# Minibinder design against a PadR N-terminal domain protein

The target was the transcription regulator PadR N-terminal domain-containing protein from the Terrabacteria group.

Target sequence: MVRPGHWGVRARVERFSEPALLLLLRERPAHGYELLEALPPLTGEARVDMGNLYRVLRALEEDGLVTSRWEAGEPGPAKRTYELTTAGRRLLDEWAAALRRSRDHIDTFLDRFEGR

Starting binder: GIERFIEAFRDFLKYSFNPRNIPQLRRRFREFLDALEDFVRRNGFDNEAVRFRLDNLRKFLRDIDDEDDAYDFAEFYWALLQSLRRIEERRRRQ

A model of the two together, with the target as the first chain:
């Protein structure tokens, strides 16, 4: 977000927590705290809001893109494990195709800037 | 050390944790967060990463609304304690 009264340049990939979460879960089932820790290196965002993470995960589950189950914690609290569904895998494939198109547009821009 | 916090939270989970009483849980969780924040500040664990996780938990605490939120808070708090234990153990070996 640019503050009033001055202009800053920020080249960030737009928020893509949803496809990032699907990708992480395709690799293996995971707990919420593991997803919270794994997102920044993947998305380039420095911070992940815990409440936003749970809202996205609940929305994905409501839409049938992930499932979850509770497992007993011994020692420690019960843990919720998330898993990617077949529908979630298909949506992830669509995201990958869309991201490739965006990458190609960025490459075209930068090639022209570089005089290539 | 951090083991005291782990034992206290484990005991709370075993003997006092009632996910159906959200107002009481928020009060107890706040107490745990306040004590942990004091501990990390006094003992030099108060770096940007740890502070971010504590702030994240405190923000989420205000939004706890149901049993699932309570369990999610507990899981994240526990994970932070484990991370702090690992940091403490590394410092003692150096």
């Amino acid at each position: 977000m640019v503050r009033p009264g001055h202009w800053g340049v920020r080249a960030r990939v737009e928020r893509f927590s949803e496809p990032a979460l699907l990708l992480l879960l395709r690799e293996r089932p995971a707990h919420g705290y593991e997803l919270l820790e794994a997102l920044p290196p993947l998305t380039g965002e420095a911070r992940v809001d815990m409440g936003n993470l749970y809202r996205v995960l609940r929305a994905l589950e409501e839409d049938g893109l992930v499932t979850s189950r509770w497992e007993a914690g011994e020692p420690g609290p019960a843990k919720r494990t998330y898993e990617l569904t077949t529908a979630g895998r298909r949506l992830l494939d669509e995201w990958a195709a869309a991201l490739r198109r965006s990458r190609d547009h960025i490459d075209t821009f930068l090639d022209r800037f570089e005089g290539r | 050390g951090i083991e005291r916090f782990i034992e206290a939270f484990r005991d709370f989970l075993k003997y006092s944790f009632n996910p159906r009483n959200i107002p009481q849980l928020r009060r107890r969780f706040r107490e745990f967060l306040d004590a942990l924040e004091d501990f990390v500040r006094r003992n030099g664990f108060d770096n940007e990463a740890v502070r971010f996780r504590l702030d994240n938990l405190r923000k989420f605490l205000r939004d706890i609304d149901d049993e699932d939120d309570a369990y999610d808070f507990a899981e994240f708090y526990w994970a932070l304690l484990q991370s702090l234990r690992r940091i403490e153990e590394r410092r003692r070996r150096q």

All structures and outcomes here were computed, and binding was never measured.

## 1. L13M/R53E

Binder L13 lay against the target's G76 and P77, while R53 formed a salt bridge with target E37. The variant was a poorer predicted binder than the starting design, which remained the working design. M13 touched only target P77 and E53 had no stable contact, although W78 gained a hydrogen bond to the target's P75 backbone. Placing an acid near target E37 may have caused repulsion.

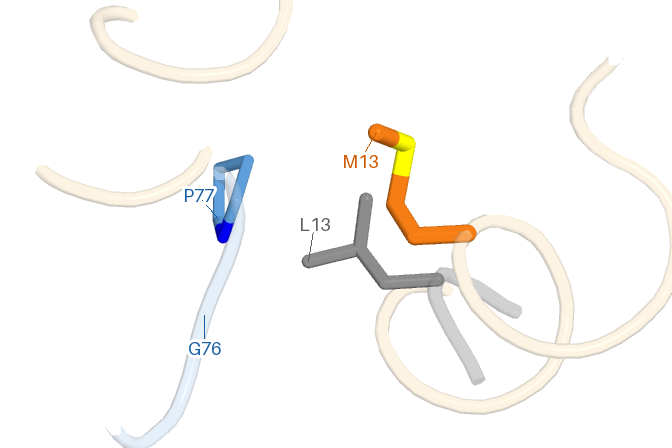
L13M beside target G76 and P77, with the old side chain in gray, the new one in orange and target residues in blue. The close-ups each come from a single predicted structure, whose polar contacts are dashed; the discussion ignores those that don't recur across predictions.

## 2. K59A/E75R

Binder K59 paired with target D49. E75 rested against target Y33 and K79 and hydrogen-bonded to the target's R80 backbone. Predicted binding was sharply reduced, and the edits were dropped. The binder could not be placed reliably, so its new contacts were unknown. An arginine near target K79 and R80 was a plausible source of repulsion.

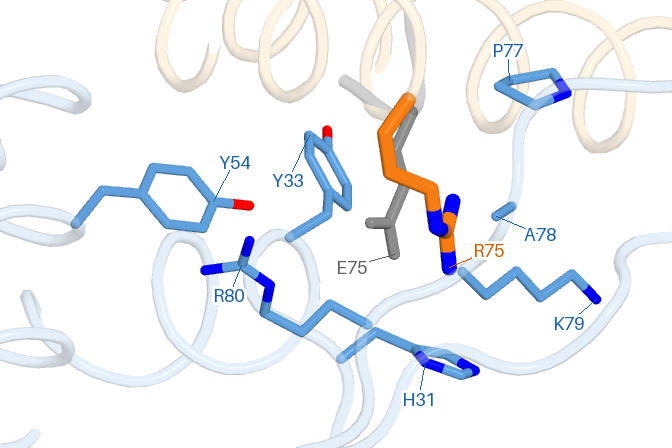
E75R with target Y33, K79, R80 and their neighbours.

## 3. D68E/F76H

Binder D68 formed a salt bridge with target R80, and F76 sat among target G32, Y33, L36, M50 and Y54. The modelled interface improved, and this variant became the working design.

The longer E68 reached both target R58 and R80. H76 kept all the packing except that with target G32 and added a hydrogen bond to target Y54. Binder R53 and E75 traded their bonds to target E37 and R80 for hydrogen bonds to target Y33. Either glutamate's reach or histidine's polar ring could have supplied the gain.

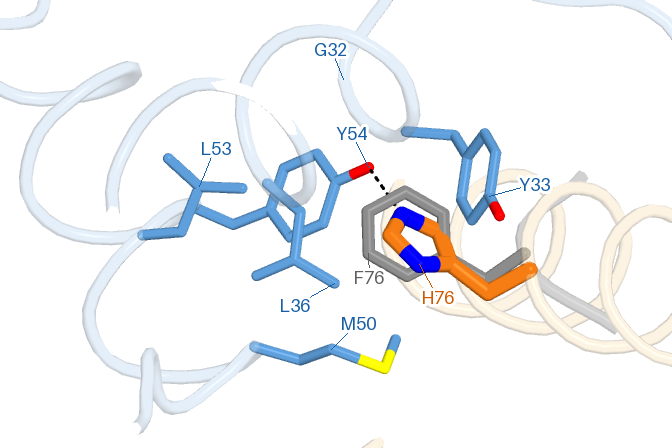
F76H among target G32, Y33, L36, M50, L53 and Y54.

## 4. D66K/A74V

Binder D66, in a loop, paired with target R58, and A74 touched target P77. The edits were predicted to be deleterious and were not kept. K66 put a positive charge beside target R58, which was probably unfavourable. V74 still met target P77, but binder L13, Y71 and W78 lost contacts along that target loop, suggesting that valine crowded it.

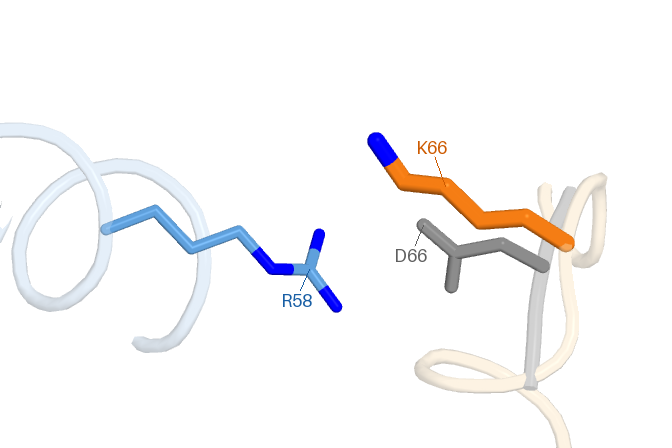
D66K next to target R58.

## 5. E48Y/Y71F

Binder E48 only grazed target R47, while Y71 lay against target W70 and A78. This variant was predicted to bind more weakly and was set aside. Y48 leaned on target R47, and F71 kept the tyrosine's contacts. Binder R53 returned to target E37, and both it and E75 lost their hydrogen bonds to target Y33. Removing an acid near an arginine may have mattered, but the contacts gave no clear explanation.

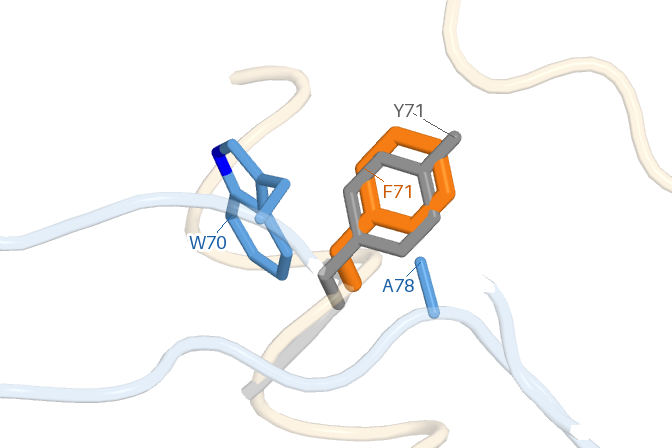
Y71F with target W70 and A78.

## 6. E75I/A79F

Binder E75 hydrogen-bonded to the target's Y33 backbone and touched target Y33 and K79; A79 also met that tyrosine. The modelled interface deteriorated greatly, leaving the working design as it was. I75 contacted target Y33, P77 and K79, but its side chain could not hydrogen-bond. F79 stayed against target Y33, while binder R53 lost its packing there and L13 lost target G76. The missing carboxylate, the added bulk or both may have been responsible.

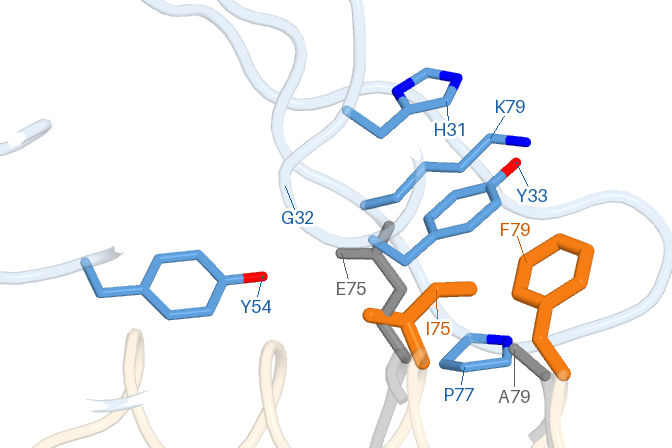
E75I/A79F near target Y33, P77 and K79.

## 7. Y71M/F73L

Binder Y71 touched target W70 and A78, whereas F73 had no consistent partner on the target. Predicted binding was improved, and both edits were carried forward. M71 contacted only target W70, and L73 brushed target M50. Binder R53 and E75 gave up their hydrogen bonds to target Y33 and returned to target E37 and the R80 backbone, respectively. Flexible methionine may have fitted the tryptophan better, though the contacts alone did not account for the gain.

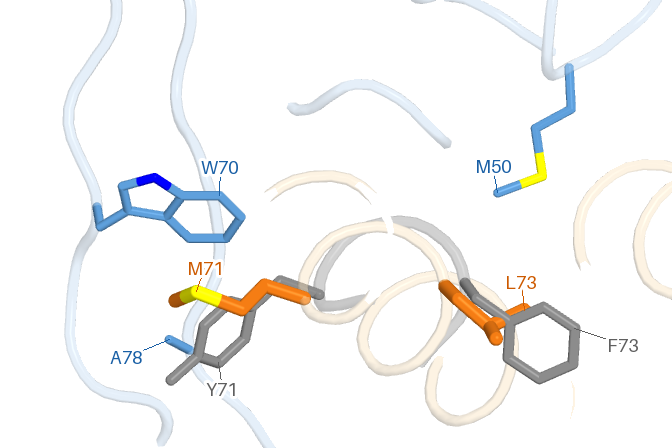
Y71M/F73L with target M50, W70 and A78.

## 8. L13K/A79V

Binder L13 rested on target G76 and P77, and A79 on target Y33. The pair was predicted to be neutral and was not adopted. K13 made only glancing contact with the loop, while V79 kept its contact with the tyrosine. Binder E68 gained contact with target W70, and R53 lost its salt bridge. There appeared to be room for a modest branch at position 79.

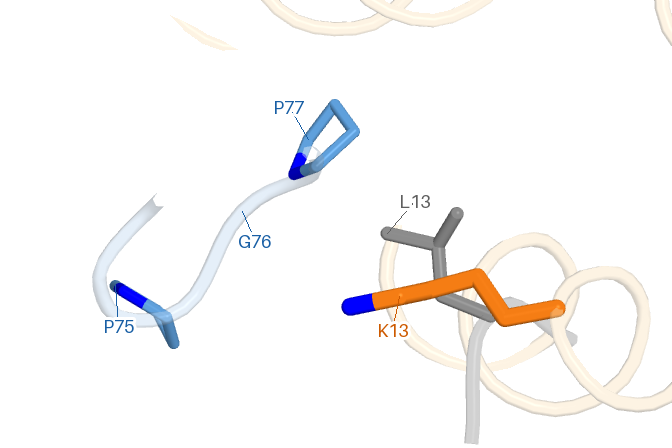
L13K beside target P75, G76 and P77.

## 9. E68P/D72E

Binder E68 and D72 both formed salt bridges with target R80, and D72 also touched target Y54. The result was a poorer predicted binder, so the working design stood. E72 kept the bridge, hydrogen-bonded to target Y54 and Y82, and reached target W70. P68 only skimmed target W70 and R80. The lost charge, or proline's strain on the helix, may have outweighed the new bonds.

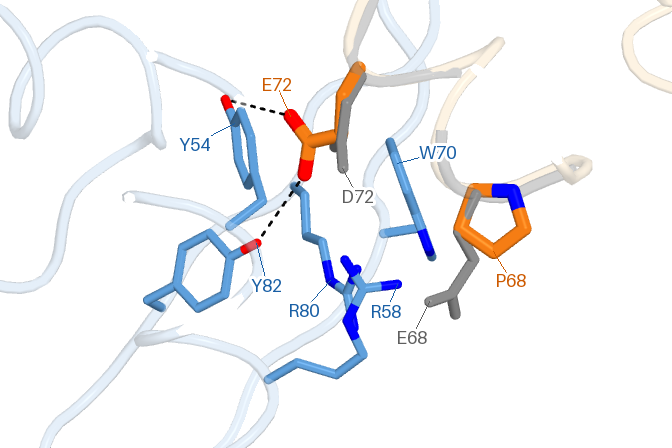
E68P/D72E with target Y54, R58, W70, R80 and Y82.

## 10. S83K/R85E

Neither S83 nor R85, in the binder's fourth helix, made lasting contact with the target. Predicted binding was essentially unchanged, and the edits were not retained. K83 and E85 found no partners either, which probably explained why the charge changes mattered so little.

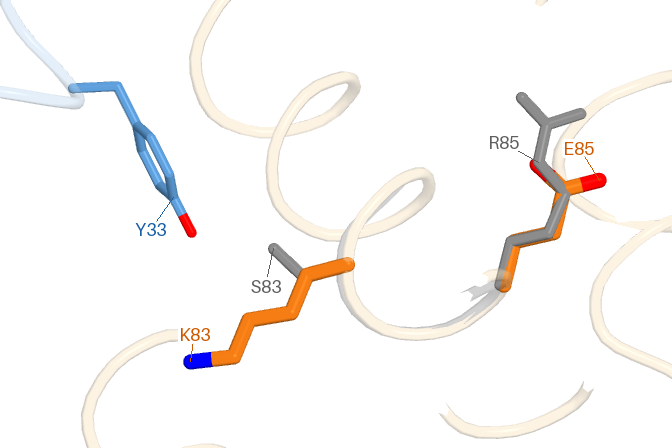
S83K/R85E with target Y33.

## 11. F52W/K59R

Binder F52 lay on target R47, and K59 paired with target D49. The modelled interface neither improved nor deteriorated appreciably, so the working design was kept. W52 extended to target V48, and R59 preserved the salt bridge. Both replacements seemed to do much the same job as the originals.

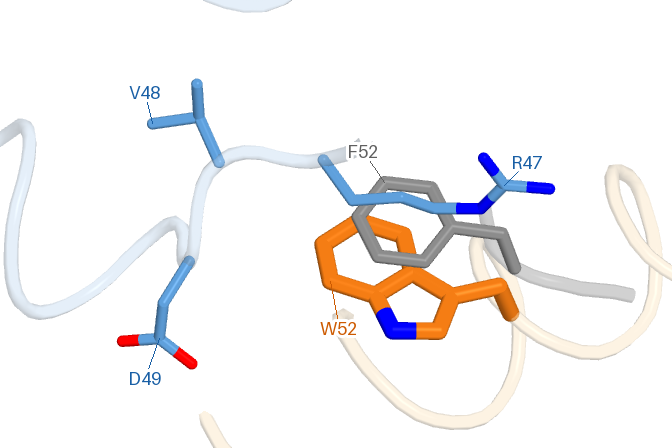
F52W beside target R47, V48 and D49.

## 12. F60Y/D72I

Binder F60 touched target M50, G51 and Y54. D72 also touched that tyrosine and paired with target R80. The variant was predicted to bind more tightly and became the working design.

I72 packed against target Y54 and W70, while Y60 kept target M50 and G51. The salt bridges from binder positions 72 and 66 both disappeared. A hydrophobic side chain between the target's aromatic rings may have been worth more than an acid that was costly to bury, although Y60 could have contributed too.

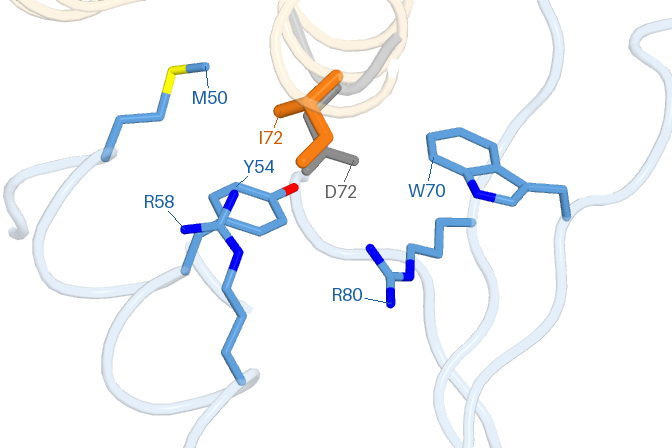
D72I with target M50, Y54, R58, W70 and R80.

## 13. R53N/K59S

Binder R53 and K59 formed salt bridges with target E37 and D49, respectively. Replacing them was predicted to be neutral, and the edits were left out. N53 had no persistent contact, and S59 scarcely reached target D49. Both bridges therefore looked dispensable, perhaps because water competed for these charges.

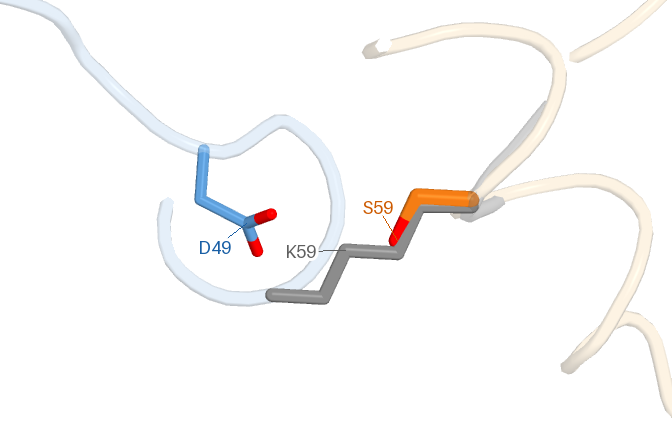
K59S next to target D49.

## 14. A49D/F52W

Binder A49 had no regular contact with the target, and F52 rested on target R47. Predicted binding stayed about level, as did the working design. D49 of the binder formed a salt bridge with target R47, and W52 packed against the same arginine. An extra ion pair there apparently offered little.

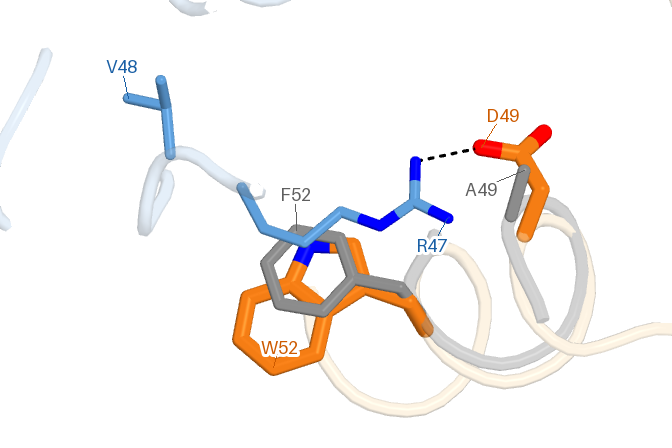
A49D/F52W near target R47 and V48.

## 15. F52D/E75W

Binder F52 touched target R47, while E75 met target Y33 and K79 and hydrogen-bonded to the target's R80 backbone. The modelled interface deteriorated, and the variant was discarded. D52 gained a salt bridge with target R47. W75 lay against target H31, P77 and K79, without the backbone bond. Binder R53 switched to target Y33, and I72 lost target W70. As in variants 2 and 6, removing E75 was a likely cause, though losing the F52 ring may also have counted.

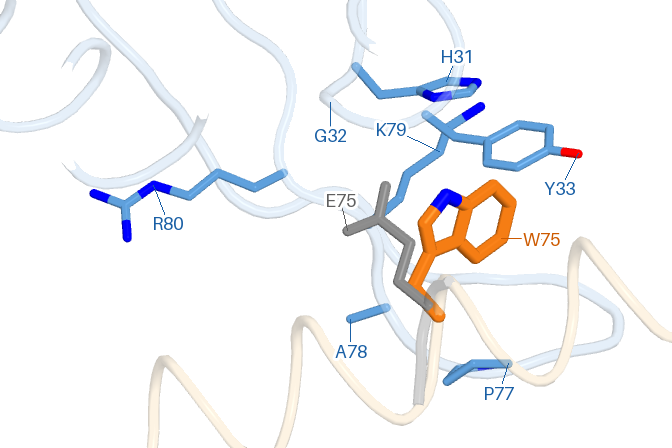
E75W with target H31, Y33, P77, K79, R80 and their neighbours.

## 16. F52W/R53S

Binder F52 contacted target R47, and R53 paired with target E37. The variant was a comparable predicted binder and did not replace the working design. W52 stayed on the arginine, while S53 made no sustained contact. Since neutral residues were tolerated at position 53, the loss in variant 1 more likely reflected the added negative charge, or L13M, than the missing bridge.

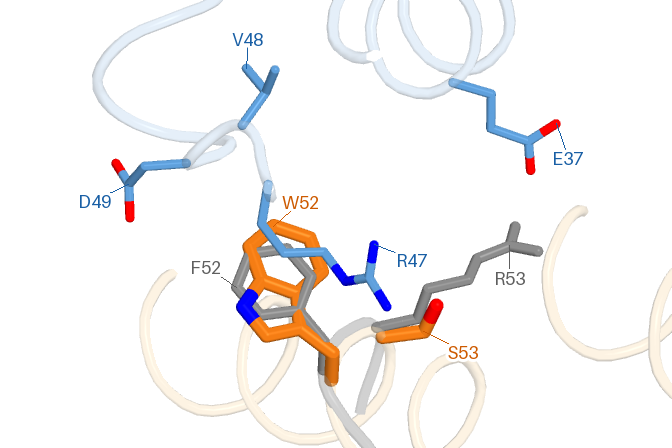
F52W/R53S with target E37, R47, V48 and D49.

## 17. E68K/A79L

Binder E68 bridged target R58 and R80, and A79 touched target Y33. Predicted binding was reduced, and the edits were rejected. K68 paired with target E61 but sat close to both arginines, which probably repelled it. L79 still met target Y33, while binder E75 lost that contact, I72 lost target W70 and R53 lost its salt bridge. Leucine's bulk may have disturbed the fit.

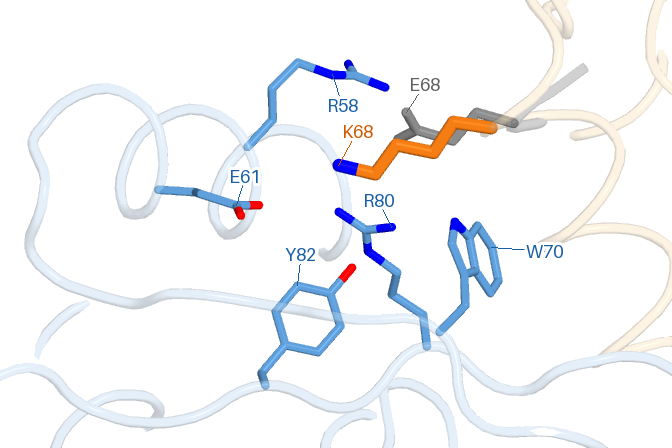
E68K with target R58, E61, W70, R80 and Y82.

## The resulting design

The best design overall was variant 12, carrying F60Y/D68E/Y71M/D72I/F73L/F76H. It was a far better predicted binder than the starting design, and its interface was modelled with confidence.

Final binder: GIERFIEAFRDFLKYSFNPRNIPQLRRRFREFLDALEDFVRRNGFDNEAVRFRLDNLRKYLRDIDDEEDAMILAEHYWALLQSLRRIEERRRRQ

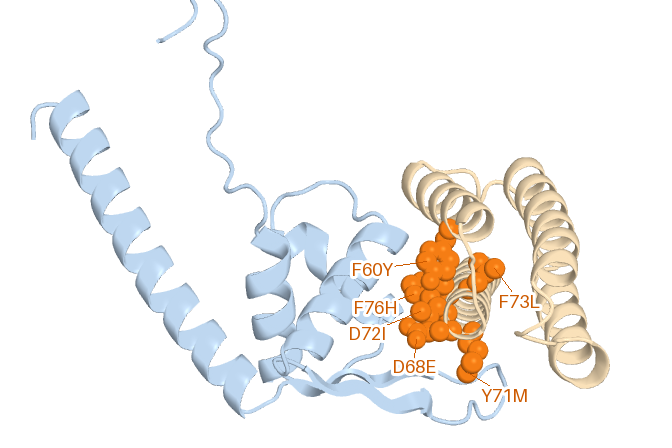
The final complex, with the target in pale blue, the binder in pale orange and side chains that differ from the start as orange spheres.

## What the predictions favoured

The binder's third and fourth helices carried most of the interface. Because edits came in pairs, preferences at single positions remained inferences.

The predictions favoured acids facing target R58 and R80, supplied by binder E68 and D69, and a glutamate at 75 able to hydrogen-bond to the target backbone. They also favoured hydrophobic M71 and I72 against target W70, and a polar ring, H76, that could both pack against and hydrogen-bond to target Y54. On the third helix, binder N56 bonded to the backbone of target V48 and M50, while L57 and Y60 covered target M50. Binder L13, A74 and W78 lay along the loop around target P77. N56, L57, D69 and W78 were never edited, so their importance went untested.

Binder positions 53 and 59 tolerated neutral polar residues, and 52 accepted phenylalanine or tryptophan. The predictions argued against replacing binder E75 and against lysine at 66 or 68, proline at 68, an acid at 53, valine at 74 and anything larger than valine at 79.